# Mutations along a minibinder's interface with DksA

## The starting design and its site

The starting design was a 79-residue helical minibinder that lay against the RNA polymerase-binding transcription factor DksA from Micrococcales, mainly through its first helix. All structures and changes in binding were computed, not measured in the laboratory.

Target sequence: MTSTAPDTATLTSRQRSHFRKRLDDDRTETAELIIRLDADVASFHGSRAGSSVDDEHDPEGPTLAFEQSQASAILEQTRVHLSQIDKALERLEAGTFGSCVTCLRPIPVARLEARPYSTQCVACASVAR

Starting binder sequence: GKRRREARARRLNYYIKHLIKRRLYDLFENPGNEDDIKKAFKKAIKKLKKKGAPGFDKKFIIKEAKKLLKKLAKILKAQ

Folding the sequences together gives this model.
Amino acid sequence: MTSTAPDTATLTSRQRSHFRKRLDDDRTETAELIIRLDADVASFHGSRAGSSVDDEHDPEGPTLAFEQSQASAILEQTRVHLSQIDKALERLEAGTFGSCVTCLRPIPVARLEARPYSTQCVACASVAR
Amino acid sequence: GKRRREARARRLNYYIKHLIKRRLYDLFENPGNEDDIKKAFKKAIKKLKKKGAPGFDKKFIIKEAKKLLKKLAKILKAQ
């Protein structure tokens, strides 16, 4: 693979297509996970708030409350992840994907392969922390 | 009952595995070479072992982390 340009257009068309597919696949998986989490959280709520006699005398009550809290926390973090994916897809459409939002230099391909939603190179990300 | 609790625990463990997978990706800030990846992997596993949630499957998490390590190592060698 040959580089097409230094420092200004950081990714080839082929690389952009690769990362778009990665983000689309990740988005589909993340959206499906949110659907499952929403259903589980709603199911926990329905069990606790429902008119079922079994729910009123459920020895699993403290465990169910703990599991609902865990599911809700994971759901929130998964929604944040989906937002990151959507923003990365927007950067692909705008032509800014793969450039550090701070210094405008290319984000290393290995970093993008691990985290396609990255917005900063390693140096800039380290300062912001 | 027990069957419902076990099914919930399995689903929760599945969600936790996805969260941990994303967390492992976030810990790789600059995979410079294979040795750096191994160090990051050891740090991530150490953090994951601190989780004591019911149904936590250490073997599965270690297996997923190893799969990620192999993928990242291939990417670095292809550069």

Near the beginning of helix 1, binder R8 and R11 met acidic target residues, the former E60 and E67 and the latter D40. In the middle, binder Y15 rested on a largely hydrophobic patch around target L33, L37 and I74. Toward the end, binder D26 paired with target R115, while helix 3 leaned on target A110, E113 and A114. Each mutant was compared with its parent, the best design up to that point.

## The middle of helix 1

The mutation L12V shortened a leucine that lay against target E67 and A71. The mutant was predicted to bind worse and could not be placed reliably on the target, so leucine stayed. Valine has less reach and is less suited to a helix, and either property may have mattered.

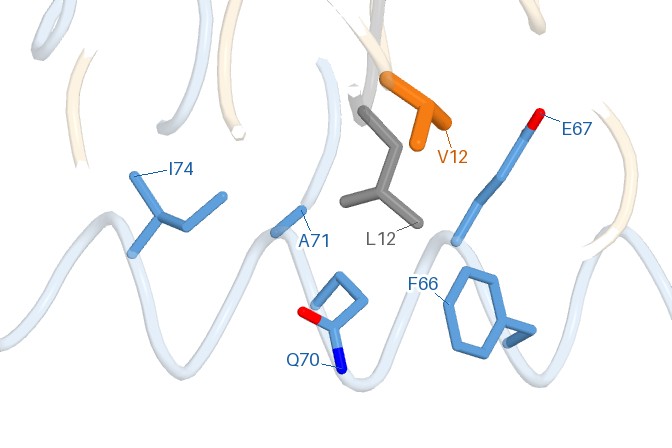
L12V near target E67, A71 and I74, with the old side chain in gray, the new one in orange and target residues in blue. The close-ups each come from a single predicted structure, whose polar contacts are dashed; a bond that most other predictions lack is treated as absent in the text.

Y15V/R22N altered the same face of the helix. Binder Y15 had contacted target L33, R36, L37 and I74 and hydrogen-bonded to target D40 and the R36 backbone. Binder R22 had hydrogen-bonded to target T78 and lain against target H81. Predicted affinity was lower, no dependable binding mode emerged, and the pair was dropped. The shorter side chains probably left these surfaces uncovered, although their effects were not separated.

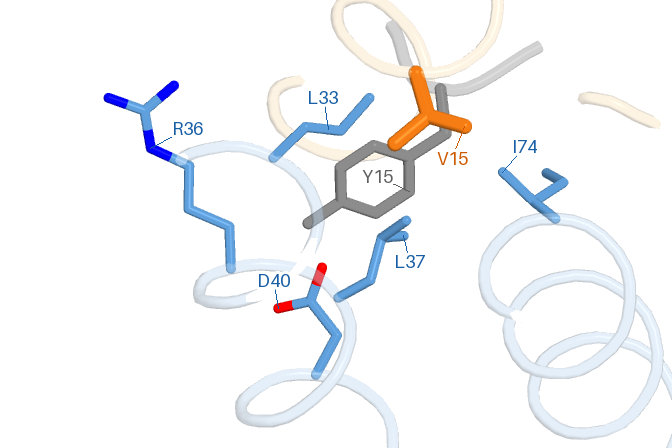
Y15V among target L33, R36, L37, D40 and I74.

## The flanks of helix 1 and the binder's C terminus

A9H/N30V replaced two peripheral residues: A9 had only grazed target E67, and N30, in the loop after helix 1, had grazed target V122. The mutant was predicted to bind better and became the parent. Binder H9 hydrogen-bonded to target E67, whereas binder V30 merely brushed target R111 and V122. A backbone hydrogen bond between binder E29 and target R111 was lost. The histidine's new bond was a plausible source of the gain, but neither mutation was tested alone.

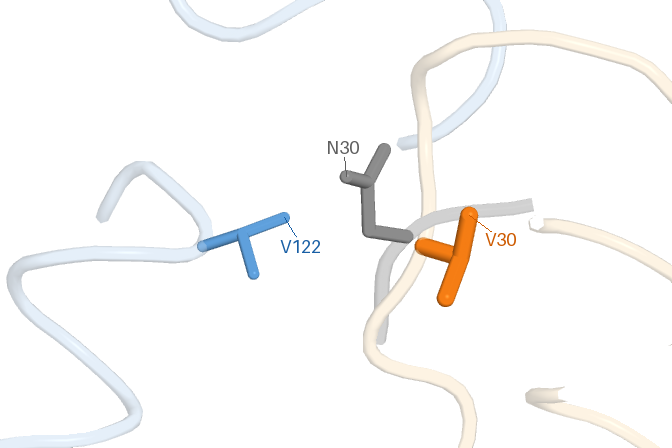
N30V beside target V122.

In D26Q/L27Q, glutamines replaced D26, which had formed a salt bridge with target R115 and a hydrogen bond with target Y117, and L27, which had no lasting target contact. Predicted affinity was far lower, and the mutant was discarded. Its position on the target was uncertain. Loss of the negative charge facing target R115 seemed the likelier cause, though a contribution from L27Q could not be excluded.

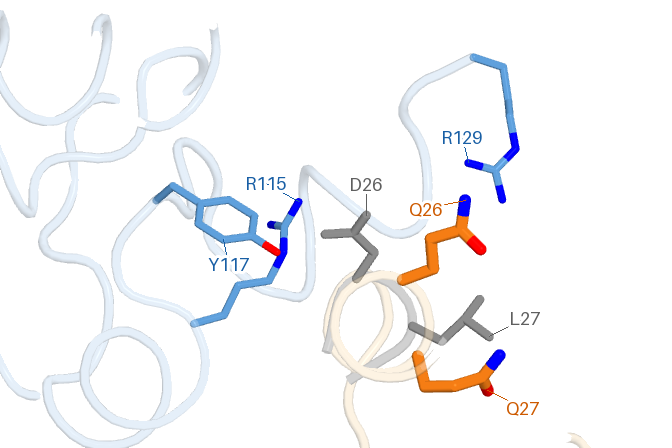
D26Q/L27Q with target R115, Y117 and R129.

H9K/L27Q combined the same change at position 27 with replacement of the histidine that hydrogen-bonded to target E67. This mutant was predicted to bind more weakly and was not kept. Binder K9 lay against target E67 without forming a salt bridge, and binder Q27 stayed clear of the target. Binder Y15 lost its bond to the target R36 backbone. An opposite charge near a glutamate thus did not guarantee pairing. The complex remained defined despite L27Q, which pointed further toward D26Q in the previous mutant.

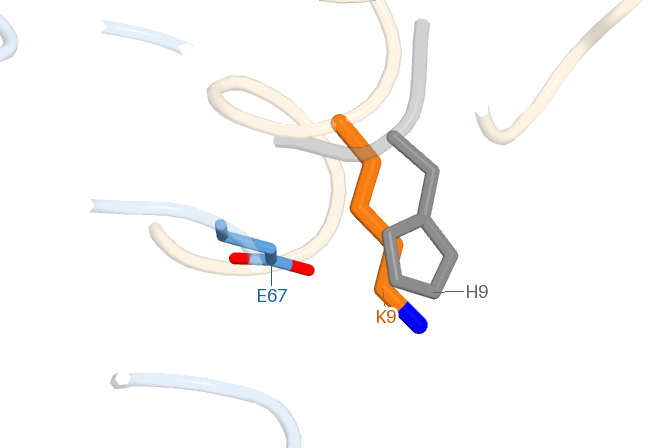
H9K next to target E67.

E29H/Q79L changed binder E29, which in this parent formed a salt bridge with target R129, and the terminal Q79, which skimmed target V109. The mutant was predicted to bind much worse and was set aside. No reliable arrangement of the complex was obtained, so contacts could not explain the result. A histidine ring may have fitted poorly among the nearby target arginines, but the leucine could also have contributed.

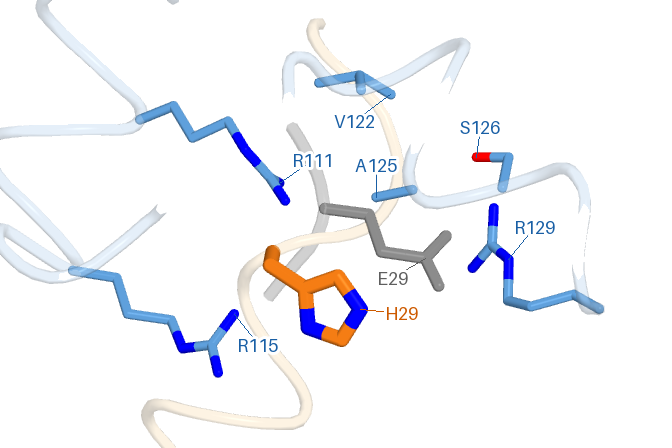
E29H with target R111, R115, V122 and R129.

Q79E alone placed an acidic side chain at the terminus, where glutamine had been at the fringe of target V109. Predicted affinity was lower, and glutamine was retained. Binder E79 made the same faint contact, and binder L72 came to rest on target A114. These contacts offered no clear reason for the decline.

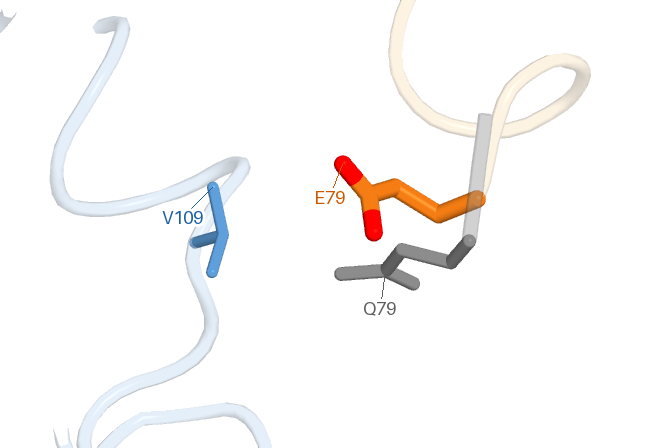
Q79E beside target V109.

## Helices 1 and 2 along the target's helical face

R8Y/G52Y introduced two tyrosines. Binder R8 had contacted target F44 and L64 and formed salt bridges with target E60 and E67, while G52, in helix 2, had made no persistent contact. The mutant was predicted to bind far more tightly and became the parent.

The binder shifted on the target. Its Y8 lay against target F44 and E67 and hydrogen-bonded to target Q70 and the E67 backbone, and its Y52 covered target Q70 and I74. Binder G1 and R4 engaged target E60, with R4 also reaching target L64. In exchange, binder H9 lost its bond to target E67, binder L12 its packing on that glutamate, and binder R22 its packing on target T78. Broader aromatic contact probably outweighed the lost salt bridges, though the share of each tyrosine was unresolved.

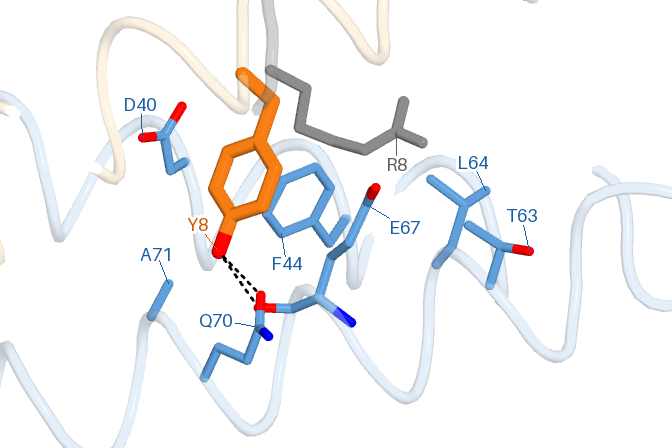
R8Y with target F44, L64, E67 and Q70.

L19T/E29Y replaced L19, which lay against target Q77, and binder E29, which now formed salt bridges with target R111 and R115 and a backbone hydrogen bond with R111. Predicted affinity was much lower, and the parent stood. Binder T19 had no stable partner, and binder Y29 rested on target R111 without the former polar bonds. Binder Y15 also lost its bond to the target R36 backbone. Reduced reach at position 19, excess bulk at position 29, or both may have been responsible.

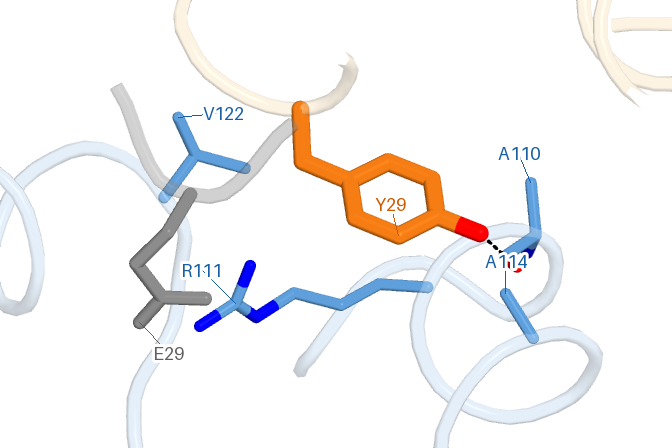
E29Y near target A110, R111, A114 and V122, with the parent overlaid on the mutant's pose.

Y15N/D26I exchanged the tyrosine on the target's L33, L37 and I74 patch and the aspartate paired with target R115. The mutant was predicted to bind far more weakly, had no trustworthy placement, and was rejected. Asparagine presumably could not cover the patch, and isoleucine could not offer a charge to arginine. This agreed with the earlier mutants at both positions, although neither position was changed alone.

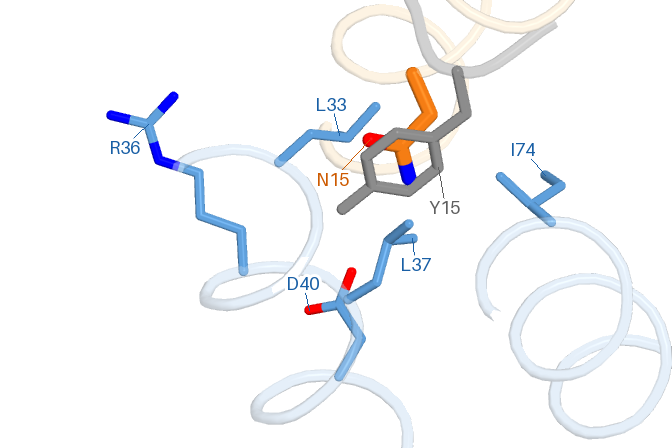
Y15N among target L33, R36, L37, D40 and I74.

R5L/K51Y removed two positive charges: R5 had formed a salt bridge with target E60, and K51 had lightly brushed target F66, Q70 and A73. Predicted affinity was far lower, so neither mutation was kept. Binder L5 lay against target E67, while binder Y51 remained marginal. Binder G1 and R4 also let go of target E60, suggesting that R5 had helped hold the N terminus at this acidic loop residue.

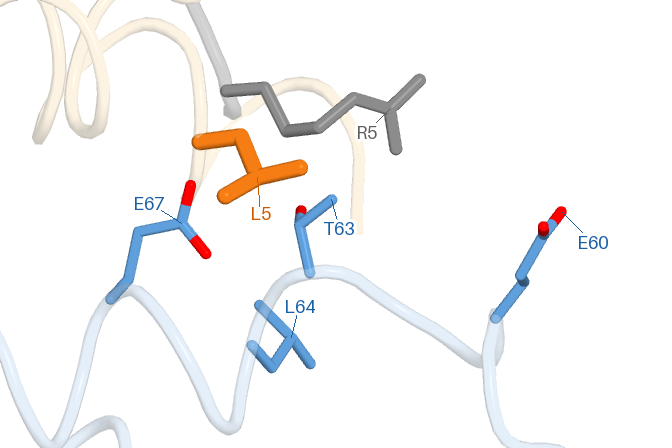
R5L with target E60, T63, L64 and E67.

R11E reversed the charge of an arginine that had lain against target D40 in a salt bridge. This single mutation was predicted to make binding much worse, and arginine stayed. Binder E11 only grazed target R36, and binder G1 and R4 again lost their bonds to target E60. Repulsion probably replaced attraction at target D40, and a new salt bridge from binder R5 to target E67 evidently did not compensate.

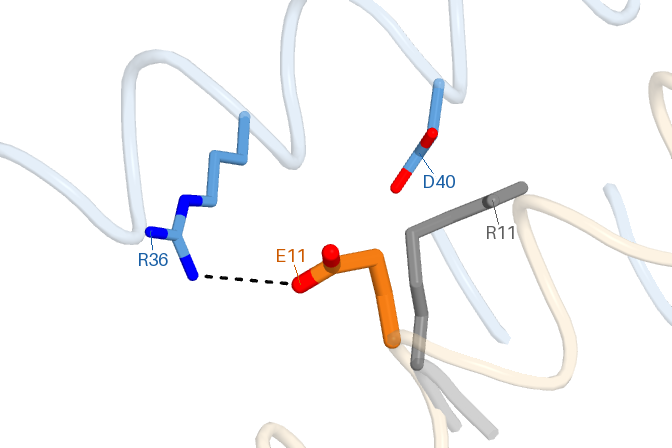
R11E near target R36 and D40.

Y52L/Q79Y changed the tyrosine covering target Q70 and I74 and the terminal glutamine, which now rested on target A110. The mutant was predicted to bind much more weakly and was dropped. Binder L52 scarcely reached target F66 and Q70, binder Y79 contacted target A110 and E113, and the bonds from binder G1 and R4 to target E60 disappeared. Since position 79 gained contact while position 52 lost it, removal of the helix 2 ring was the more likely cause.

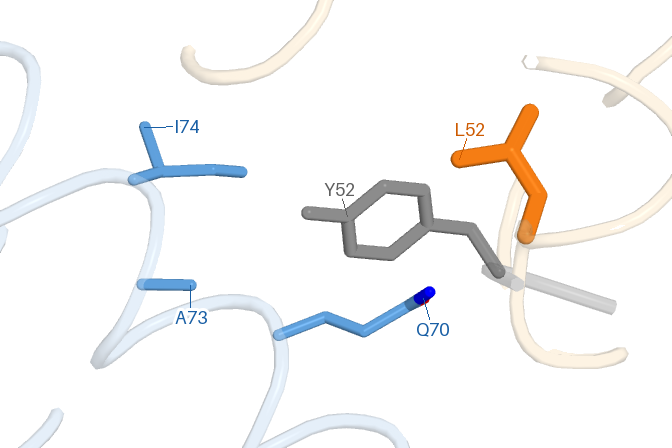
Y52L with target Q70, A73 and I74.

## The two ends of the interface

E29S placed a small polar residue where binder E29 had formed salt bridges with target R111 and R115. Predicted affinity was higher, and the mutant became the parent. Binder S29 kept the backbone hydrogen bond to target R111, added a side-chain hydrogen bond to it, and still lay against target R115. Binder Q79 moved off target A110. A negative charge was therefore dispensable here. Together with the histidine and tyrosine mutants, the result suggested that a compact hydrogen-bonding residue suited this site.

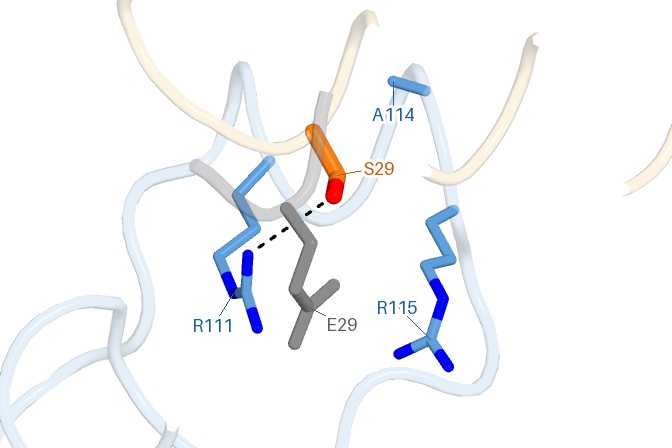
E29S near target R111, A114 and R115, with the parent overlaid on the mutant's pose.

Y25V/I75L altered Y25, which lay against target R115, and I75 in helix 3, which contacted target E113. Predicted affinity was essentially unchanged, and the parent was retained. Both new residues kept those partners, and binder L75 and L72 also reached target A114. Binder D26 gained a hydrogen bond to target Y117, but binder S29 lost its side-chain bond to target R111, and binder K21 its salt bridge with target E29. The gains and losses may have cancelled.

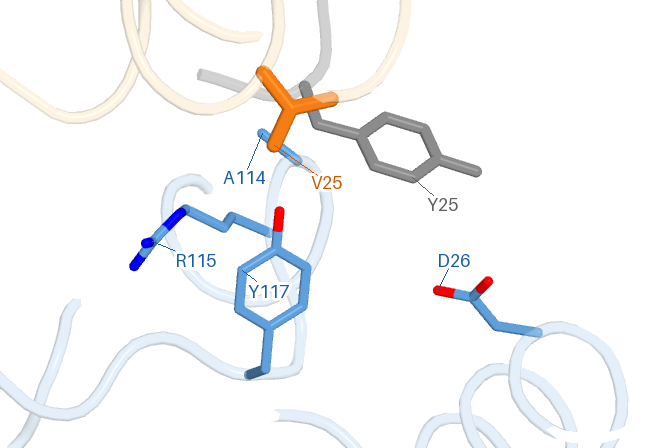
Y25V with target D26, A114, R115 and Y117.

R4P/R11Q replaced two arginines at the other end. R4 had contacted target L64 and formed a salt bridge with target E67, and R11 had paired with target D40. The mutant was predicted to bind worse and was not adopted. Binder P4 made no sustained contact, and binder Q11 only skimmed target R36 and D40. As with R11E, lost charge pairing was a likely reason, and proline may also have disturbed the start of the helix.

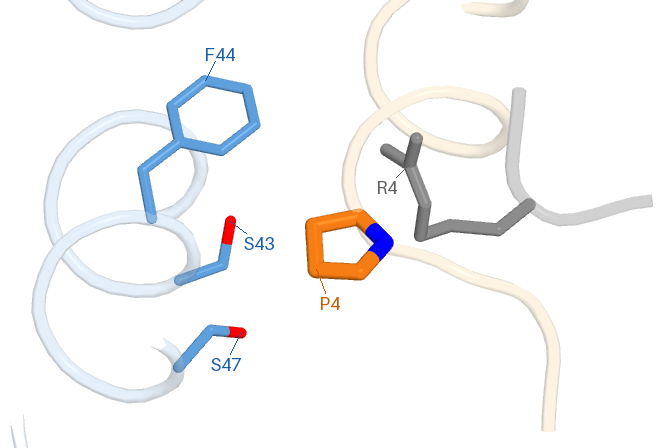
R4P near target S43, F44 and S47, with the parent overlaid on the mutant's pose.

## The whole interface

The best design carried R8Y/A9H/E29S/N30V/G52Y. It was predicted to bind far more tightly than the starting design, and its interface was modelled with confidence.

Final binder sequence: GKRRREAYHRRLNYYIKHLIKRRLYDLFSVPGNEDDIKKAFKKAIKKLKKKYAPGFDKKFIIKEAKKLLKKLAKILKAQ

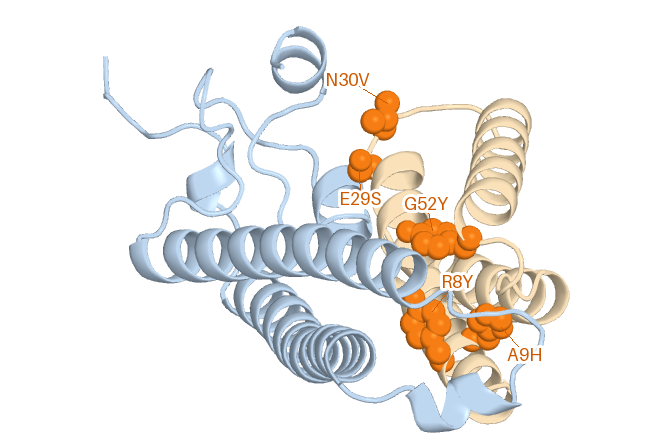
The final complex, with the target in pale blue, the binder in pale orange and the side chains that differ from the start as orange spheres.

The predictions favored a binder whose first helix followed the changing chemistry of the target surface. Binder arginines at positions 4, 5 and 11 met target E67, E60 and D40, respectively, with the clearest evidence for R11. Tyrosines covered the central face: binder Y8 at target F44 and Q70, Y15 at target L33, L37 and I74, and Y52 at target Q70 and I74. Leucines at binder positions 12 and 19 and arginine at 22 were retained along the helix. At target R115 and R111, the favored combination was aspartate at binder position 26 and a small polar serine at 29. Many of these preferences rested on paired mutations.

The predictions disfavored removing or reversing the positive charges early in helix 1, shortening the central aromatic and aliphatic side chains, neutralizing binder D26, and placing a ring at binder position 29. Changes at binder positions 25 and 75 were tolerated together, whereas no mutant that replaced the terminal glutamine improved predicted binding.